The starting design is a nanobody that meets its target, a ketosteroid isomerase homolog from Alphaproteobacteria, with all three of its binding loops (CDRs).

Target sequence: MSDIAELEAAENARCNALMNNDVDGLAAMLADDLAHVHLNGNVDGKDAYLAGVRDRFRFLSVRRDNLQIRVIGDTAVMIGDLIQQTRTLETNTDFDIKAVTTQVWARQNGKWTLNTCHNALPA

Starting nanobody: QVQLVESGGGLVQAGGSLRLSCAASGSISSINLMGWYRQAPGKQRELVATILLGVITKYADSVKGRFTISRDNAKNTVYLQMNSLKPEDTAVYYCRHVGLGIVSDSDYWGQGTQVTVSS

Predicted structure:
């Protein structure tokens, strides 16, 4: 399987883990030093991000479109559209979210893990 | 703890505009949901507009295209710009703040501000 095909499969698995609220599966795909940048610029580490997925949000749909992937040795940059519907659990309110999302993946011990996920509002 | 202070209500003719403000102070989570709800006499409180993370908005169908919610993060203030007001918009408008970070149970309401739209 090519690096591009592996990275596409990894991102698809990450989106499925979110939609299925599979927190343990998601944690296995994330680097221990993950940086997750929210649309407001707030940055969560791995534990804070996972706590949000577990306790605060449900991901009703998650889709990536128009992905462009560049592989540079054991690092990959993935950029594309993020289209998702997210529920805030405390308020039971659904939000339709569109972003341009950049991800940095790192290959460690033959496995791609997500190191950085940066969400920006579309232009 | 979060304190919410609403302002900007009043009496206005149909077709007019008002701007509501809600200033939040205290222990404000960087991941939060703020919004406006309204309650007309004899009716249940309903969502009007809400803003997640200060950027992602949602509106009730009855106000879509007429109302705009926004947030000034430097002042921890949420605004509701209400244009093309109708008599059915008459209600007490309440500000709500919900913290969505690691610390749970931070759901706060303001005291409300009256909006009256005359025909």
């Amino acid at each position: 399987m090519s690096d591009i095909a592996e990275l596409e499969a990894a991102e698809n698995a990450r989106c499925n883990a979110l939609m299925n609220n599979d927190v343990d599966g998601l944690a296995a795909m994330l680097a221990d030093d993950l940086a997750h940048v929210h649309l407001n610029g707030n940055v969560d580490g791995k534990d804070a991000y996972l706590a949000g997925v577990r306790d605060r949000f449900r991901f009703l749909s998650v889709r990536r479109d128009n992905l462009q992937i560049r592989v540079i040795g054991d690092t990959a940059v993935m950029i594309g559209d993020l289209i998702q519907q997210t529920r805030t659990l405390e308020t039971n309110t659904d939000f339709d979210i569109k972003a341009v999302t950049t991800q940095v993946w790192a290959r460690q011990n033959g496995k791609w893990t997500l190191n950085t996920c940066h969400n920006a509002l579309p232009a | 703890q979060v304190q919410l202070v609403e302002s900007g209500g009043g009496l206005v003719q149909a077709g007019g505009s008002l701007r509501l403000s809600c200033a939040a102070s205290g222990s404000i989570s960087s991941i939060n949901l703020m919004g406006w709800y309204r309650q007309a006499p004899g009716k249940q409180r309903e969502l009007v507009a809400t803003i997640l993370l200060g950027v992602i908005t949602k509106y009730a169908d009855s106000v879509k295209g007429r109302f705009t919610i926004s947030r000034d993060n430097a002042k921890n203030t949420v605004y509701l710009q209400m244009n093309s007001l109708k008599p059915e918009d008459t209600a007490v408008y309440y500000c709500r703040h919900v913290g969505l970070g690691i610390v749970s149970d931070s759901d706060y309401w303001g005291q409300g501000t009256q909006v009256t739209v005359s025909s």

Numbering runs sequentially along each chain and follows no antibody scheme. The structures here are computed, and so is every change in binding; nothing has been measured.

The nanobody's Leu33, Thr50, Leu52, Ile56 and Lys58 gather around the target's Phe95, on a strand. CDR1 also reaches the target's His38, Asn40 and Asn42, while CDR3 meets its Arg56, Phe57, Glu90 and Thr91. Each mutant is made from the best design so far and compared with it.

## Leu33 to Tyr

Leu33, in CDR1, rests against the target's Thr91 and Phe95. Will the target be bound less tightly after Leu33 to Tyr?

Yes, less tightly, the prediction says, and Leu33 stays. The mutant cannot be placed reliably, so its contacts are unknown. The larger ring may be awkward to seat with the rest of the nanobody as it stands.

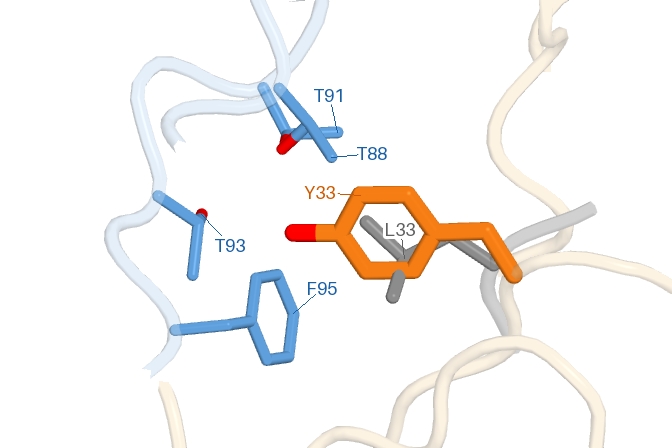
Leu33 to Tyr, overlaid on the earlier pose near the target's Thr91 and Phe95, with the old side chain gray, the new one orange and target residues blue. Only one of the repeated predictions is pictured each time, with dashes for its possible hydrogen bonds; the discussion ignores those that don't recur across predictions.

## Gly101 to Trp

The backbone of Gly101, in CDR3, hydrogen-bonds to the target's Arg56. Does the Gly101 to Trp mutant bind more or less avidly?

Less avidly, by prediction, and its position is uncertain. Glycine allows backbone shapes that other residues resist, so tryptophan may disturb the bend that presents this bond.

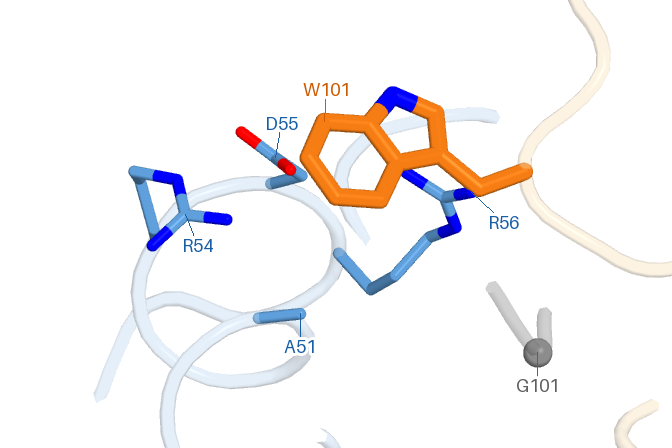
Gly101 to Trp, overlaid on the earlier pose near the target's Asp55 and Arg56.

## Arg96 to Lys

Arg96, at the base of CDR3, only grazes the target's Thr91. How would Arg96 to Lys change engagement with the target?

It greatly weakens predicted engagement, leaving no dependable pose. So faint a contact does not explain this. Lysine keeps the charge, so arginine's broad, hydrogen-bonding tip may matter, perhaps in supporting the loop.

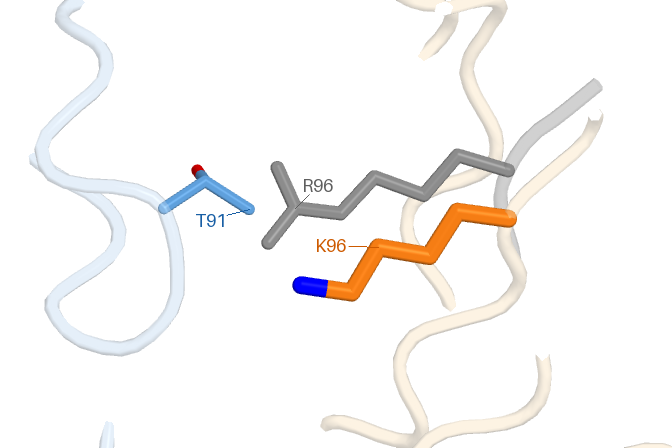
Arg96 to Lys beside the target's Thr91.

## Positions 33 and 53

Leu33 lies against the target's Thr91 and Phe95, and Leu53, in CDR2, against its Asn40. True or false: Leu33 to Thr with Leu53 to Gly would favor binding.

False; the pair is predicted to disfavor it strongly, and no clear arrangement emerges. Both swaps remove nonpolar surface, a plausible cost, though their shares cannot be separated.

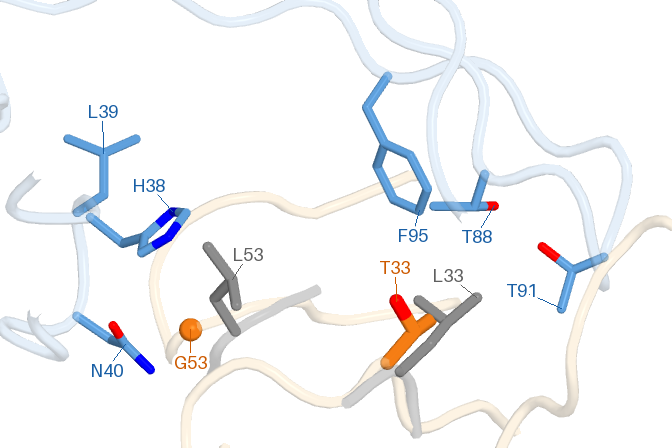
Leu33 to Thr and Leu53 to Gly, overlaid on the earlier pose near the target's Asn40, Thr91 and Phe95.

## Leu33 to Lys

Leu33 still sits against the target's Thr91 and Phe95. Is binding better after Leu33 to Lys, or not?

It is not: predicted binding is far worse, and the pose is in doubt. Tucking a charge into this largely nonpolar patch probably costs it water without supplying a partner.

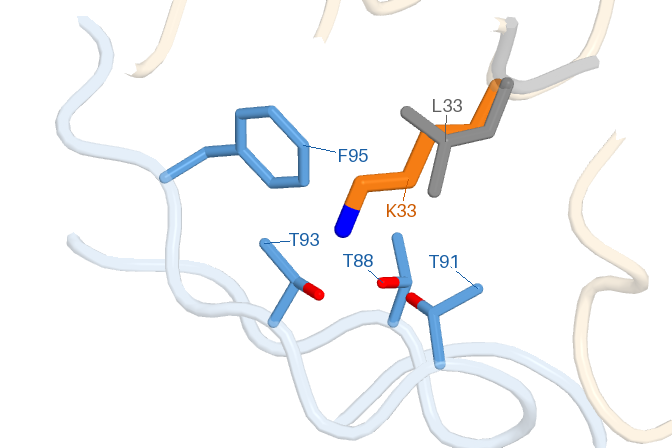
Leu33 to Lys, overlaid on the earlier pose near the target's Thr91, Thr93 and Phe95.

## Positions 33 and 55

Leu33 contacts the target's Thr91 and Phe95, while Val55, in CDR2, brushes its Leu39 and Leu121. Will the target be held less tightly after Leu33 to His and Val55 to Arg?

Yes, far less tightly in the model, which cannot settle on a placement. Both swaps bring polar groups toward greasy side chains, and either could be responsible.

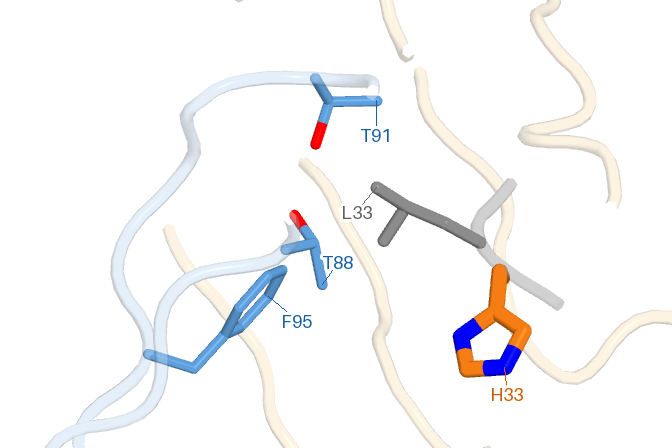
Leu33 to His, overlaid on the earlier pose near the target's Thr88, Thr91 and Phe95.

## Positions 98 and 100

In CDR3, Val98 leans on the target's Glu90 and Thr91. Leu100 touches the target's Phe57 and makes a backbone hydrogen bond to its Arg56. With Val98 to Ile and Leu100 to Phe, is binding more or less avid?

Less avid, as computed, with no trustworthy pose. Both residues stay nonpolar but grow, so the loop may have little spare room at one site or both.

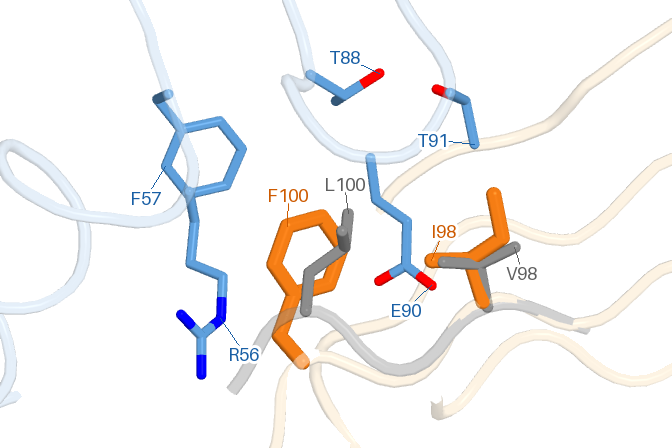
Val98 to Ile and Leu100 to Phe, overlaid on the earlier pose near the target's Arg56, Phe57, Glu90 and Thr91.

## Positions 31, 56, 103 and 104

Ile31 touches the target's His38, and Ile56 its Leu39, Phe95 and Ile97. Val103 and Ser104 skim the target's Arg56. How would Ile31 to Phe, Ile56 to Ala, Val103 to Ile and Ser104 to Asn change engagement?

They sharply weaken modelled engagement, and the placement becomes unreliable. Shrinking Ile56 within its hydrophobic patch is a natural suspect, but the other swaps could contribute.

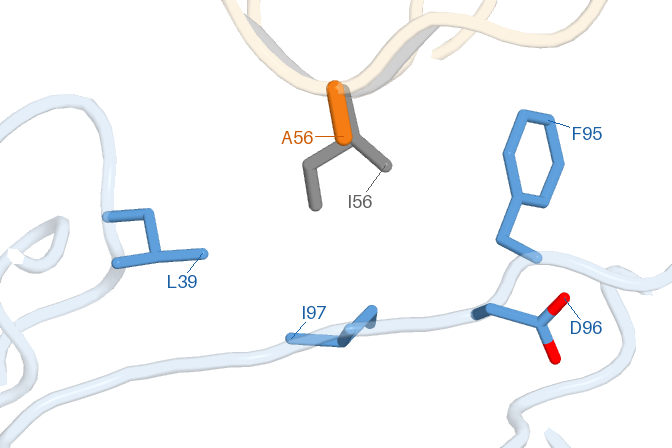
Ile56 to Ala, overlaid on the earlier pose near the target's Leu39, Phe95 and Ile97.

## Positions 33, 52, 53 and 56

Leu33, Leu52 and Ile56 all touch the target's Phe95, among other neighbors, and Leu53 meets its Asn40. True or false: Leu33 to Gly, Leu52 to Pro, Leu53 to Val and Ile56 to Leu would together favor binding.

False; predicted binding falls steeply, without a credible pose. Much of the cradle around the target's Phe95 changes at once, and proline may also distort CDR2. No single swap can be blamed.

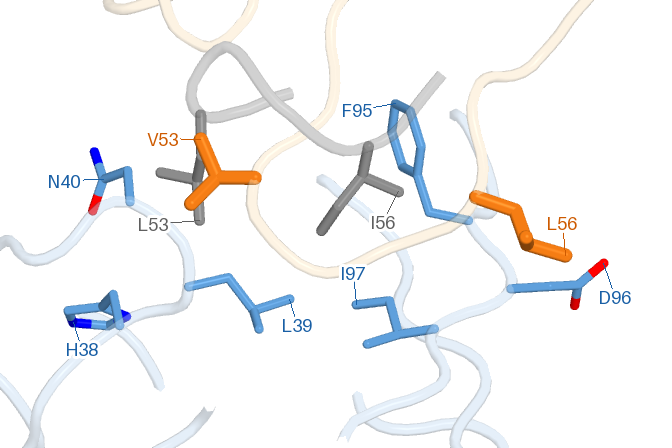
Leu53 to Val and Ile56 to Leu, overlaid on the earlier pose near the target's Leu39, Asn40 and Phe95.

## Ser30 to Gly

Ser30, in CDR1, hydrogen-bonds to the target's Asn42 and, through its backbone, to the target's Asn40. Is binding better after Ser30 to Gly, or not?

Better, yes, by prediction, and this becomes the best design so far. Gly30 keeps the backbone bond and gives up the other, so the contacts alone do not explain the gain. Glycine may let the loop settle more comfortably.

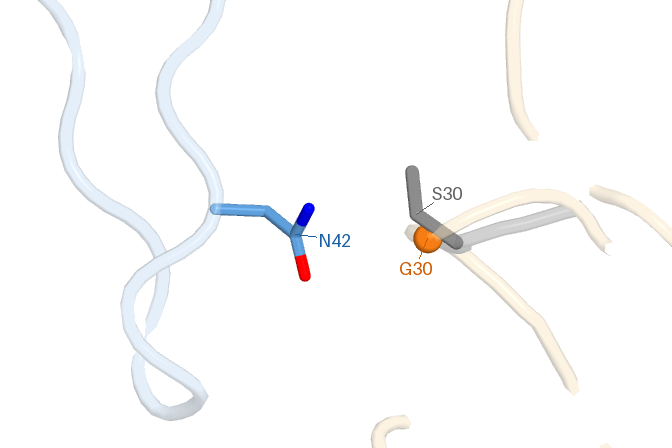
Ser30 to Gly beside the target's Asn42.

## Ile56 to Lys

Ile56, in CDR2, nestles among the target's Leu39, Phe95 and Ile97. Will the target be bound less tightly after Ile56 to Lys?

Yes, far less tightly, according to the prediction, and Ile56 is retained. The mutant has no convincing placement. A flexible, charged chain is probably a poor substitute among these nonpolar neighbors.

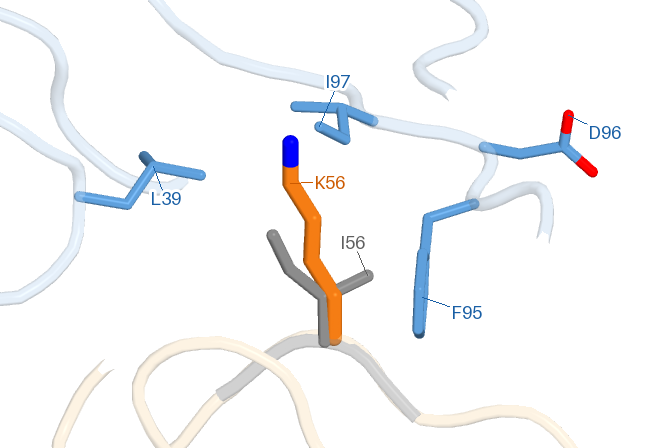
Ile56 to Lys, overlaid on the earlier pose near the target's Leu39, Phe95 and Ile97.

## Positions 32, 53, 102 and 107

Asn32 has no steady contact, Leu53 touches the target's Asn40, and Ile102 its Ala48. Asp107 lies against the target's Glu90, a like charge. Does a mutant with Asn32 to Asp, Leu53 to Phe, Ile102 to Tyr and Asp107 to Ser bind more or less avidly?

Far more avidly in the model, and all four swaps carry forward. Phe53 adds the target's Phe57 to its contacts, Tyr102 adds the target's Ala51, and Asp32 still has no steady partner. Ser107 stays against the target's Glu90, which now forms a salt bridge with the nanobody's Arg96. Val55 also settles onto the target's Leu39. Aromatic packing and relief of charge repulsion are likely contributors, but neither is tested alone.

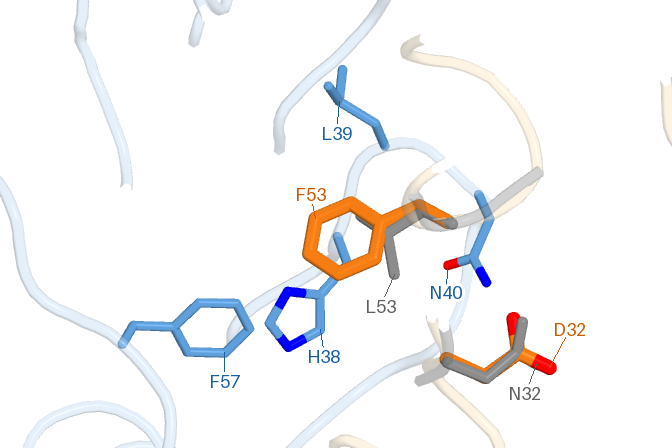
Leu53 to Phe and Asn32 to Asp, with the target's His38, Leu39, Asn40 and Phe57.

## Positions 33 and 102

Leu33 now touches the target's Thr88, Thr91 and Phe95, and Tyr102 its Ala48 and Ala51. How would Leu33 to Tyr with Tyr102 to Asp change engagement?

The pair strengthens predicted engagement, and both swaps are kept. Tyr33 lies on the target's Thr91, Thr93 and Phe95, while Asp102 has no steady contact. Phe53 gains the target's His38 and Val98 its Thr91, though Val55 loses its Leu39.

Tyrosine at 33 lowered predicted binding in the starting design. The intervening swaps may have helped its ring to fit, or Asp102 may supply the gain; this mutant cannot tell us which.

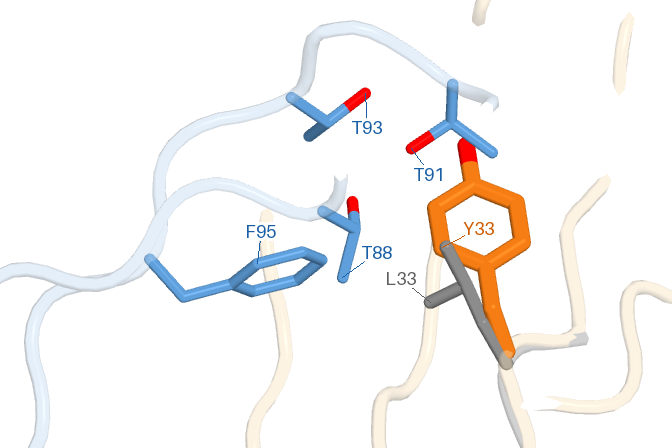
Leu33 to Tyr among the target's Thr88, Thr91, Thr93 and Phe95.

## Positions 30, 58, 96 and 103

Gly30 bonds through its backbone to the target's Asn40. Lys58 hydrogen-bonds to the backbone of the target's Asp94 and rests on its Phe95. Arg96 now only grazes the target's Glu90 and Thr91, as Val103 does its Arg56. True or false: Gly30 to Leu, Lys58 to Arg, Arg96 to His and Val103 to Leu would favor binding.

False; they heavily disfavor computed binding and leave the pose unresolved. Losing Arg96 or crowding position 30 would fit earlier results, but neither is isolated here.

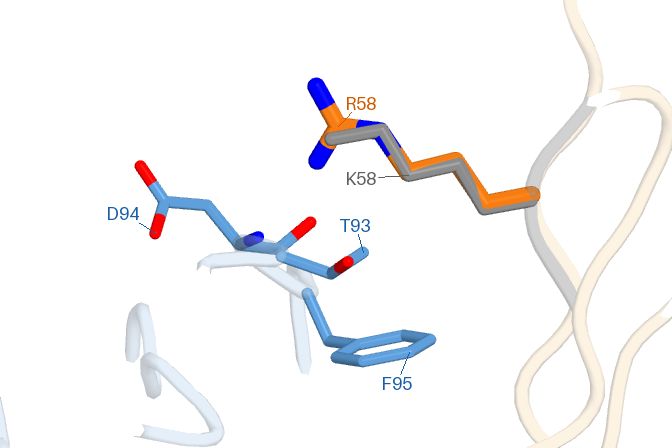
Lys58 to Arg, overlaid on the earlier pose near the target's Thr93, Asp94 and Phe95.

## Positions 30, 33, 96 and 98

Gly30 bonds to the target's Asn40, and Tyr33 covers its Thr91, Thr93 and Phe95. Val98 presses on the target's Glu90 and Thr91, which Arg96 lightly touches. Is binding better after Gly30 to Thr, Tyr33 to Val, Arg96 to Lys and Val98 to Ile, or not?

It is not: the prediction is far worse, with no secure placement. Arg96 to Lys was very costly by itself in the starting design and may be again, while valine at 33 would cover less surface.

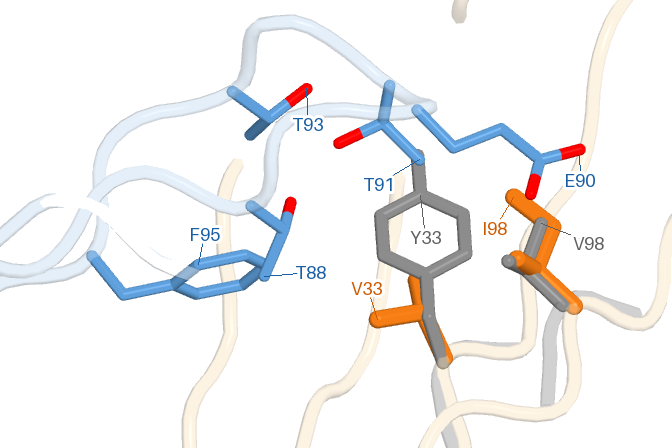
Tyr33 to Val and Val98 to Ile, with the target's Glu90, Thr91, Thr93 and Phe95.

## The design and its target

The best design overall carries Gly30, Asp32, Tyr33, Phe53, Asp102 and Ser107. It is predicted to bind far better than the start, with a confidently modelled interface.

Its sequence: QVQLVESGGGLVQAGGSLRLSCAASGSISGIDYMGWYRQAPGKQRELVATILFGVITKYADSVKGRFTISRDNAKNTVYLQMNSLKPEDTAVYYCRHVGLGDVSDSSYWGQGTQVTVSS

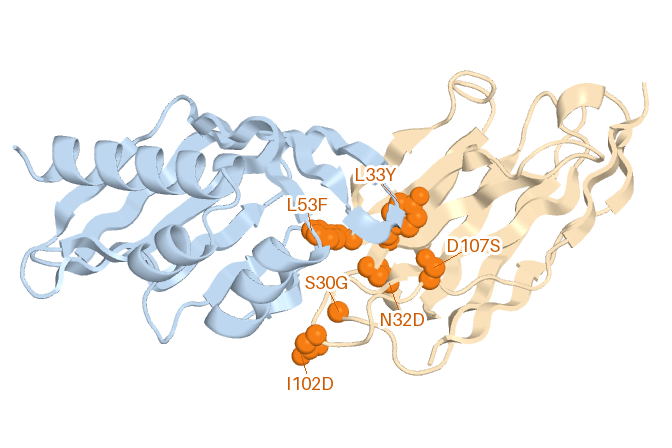
The whole final complex, with the target pale blue, the nanobody pale orange and side chains that differ from the start as orange spheres.

The predictions favor a largely nonpolar cradle for the target's Phe95, built from the nanobody's Tyr33, Thr50, Leu52, Ile56 and the stem of Lys58, whose tip bonds to the target's backbone. Position 33 takes leucine or, in the right company, tyrosine. Ile31 and an aromatic Phe53 cover the target's His38 and Phe57, while the moderately sized Val98 and Leu100 seat CDR3.

They also favor glycine at 30 and 101, where the backbone bonds to the target's Asn40 and Arg56, and keeping Arg96 despite its light contact. A neutral residue at 107 plausibly suits the target's Glu90. They argue against lysine at 33, 56 or 96, bulk at 101, and combinations that strip side chains from around the target's Phe95.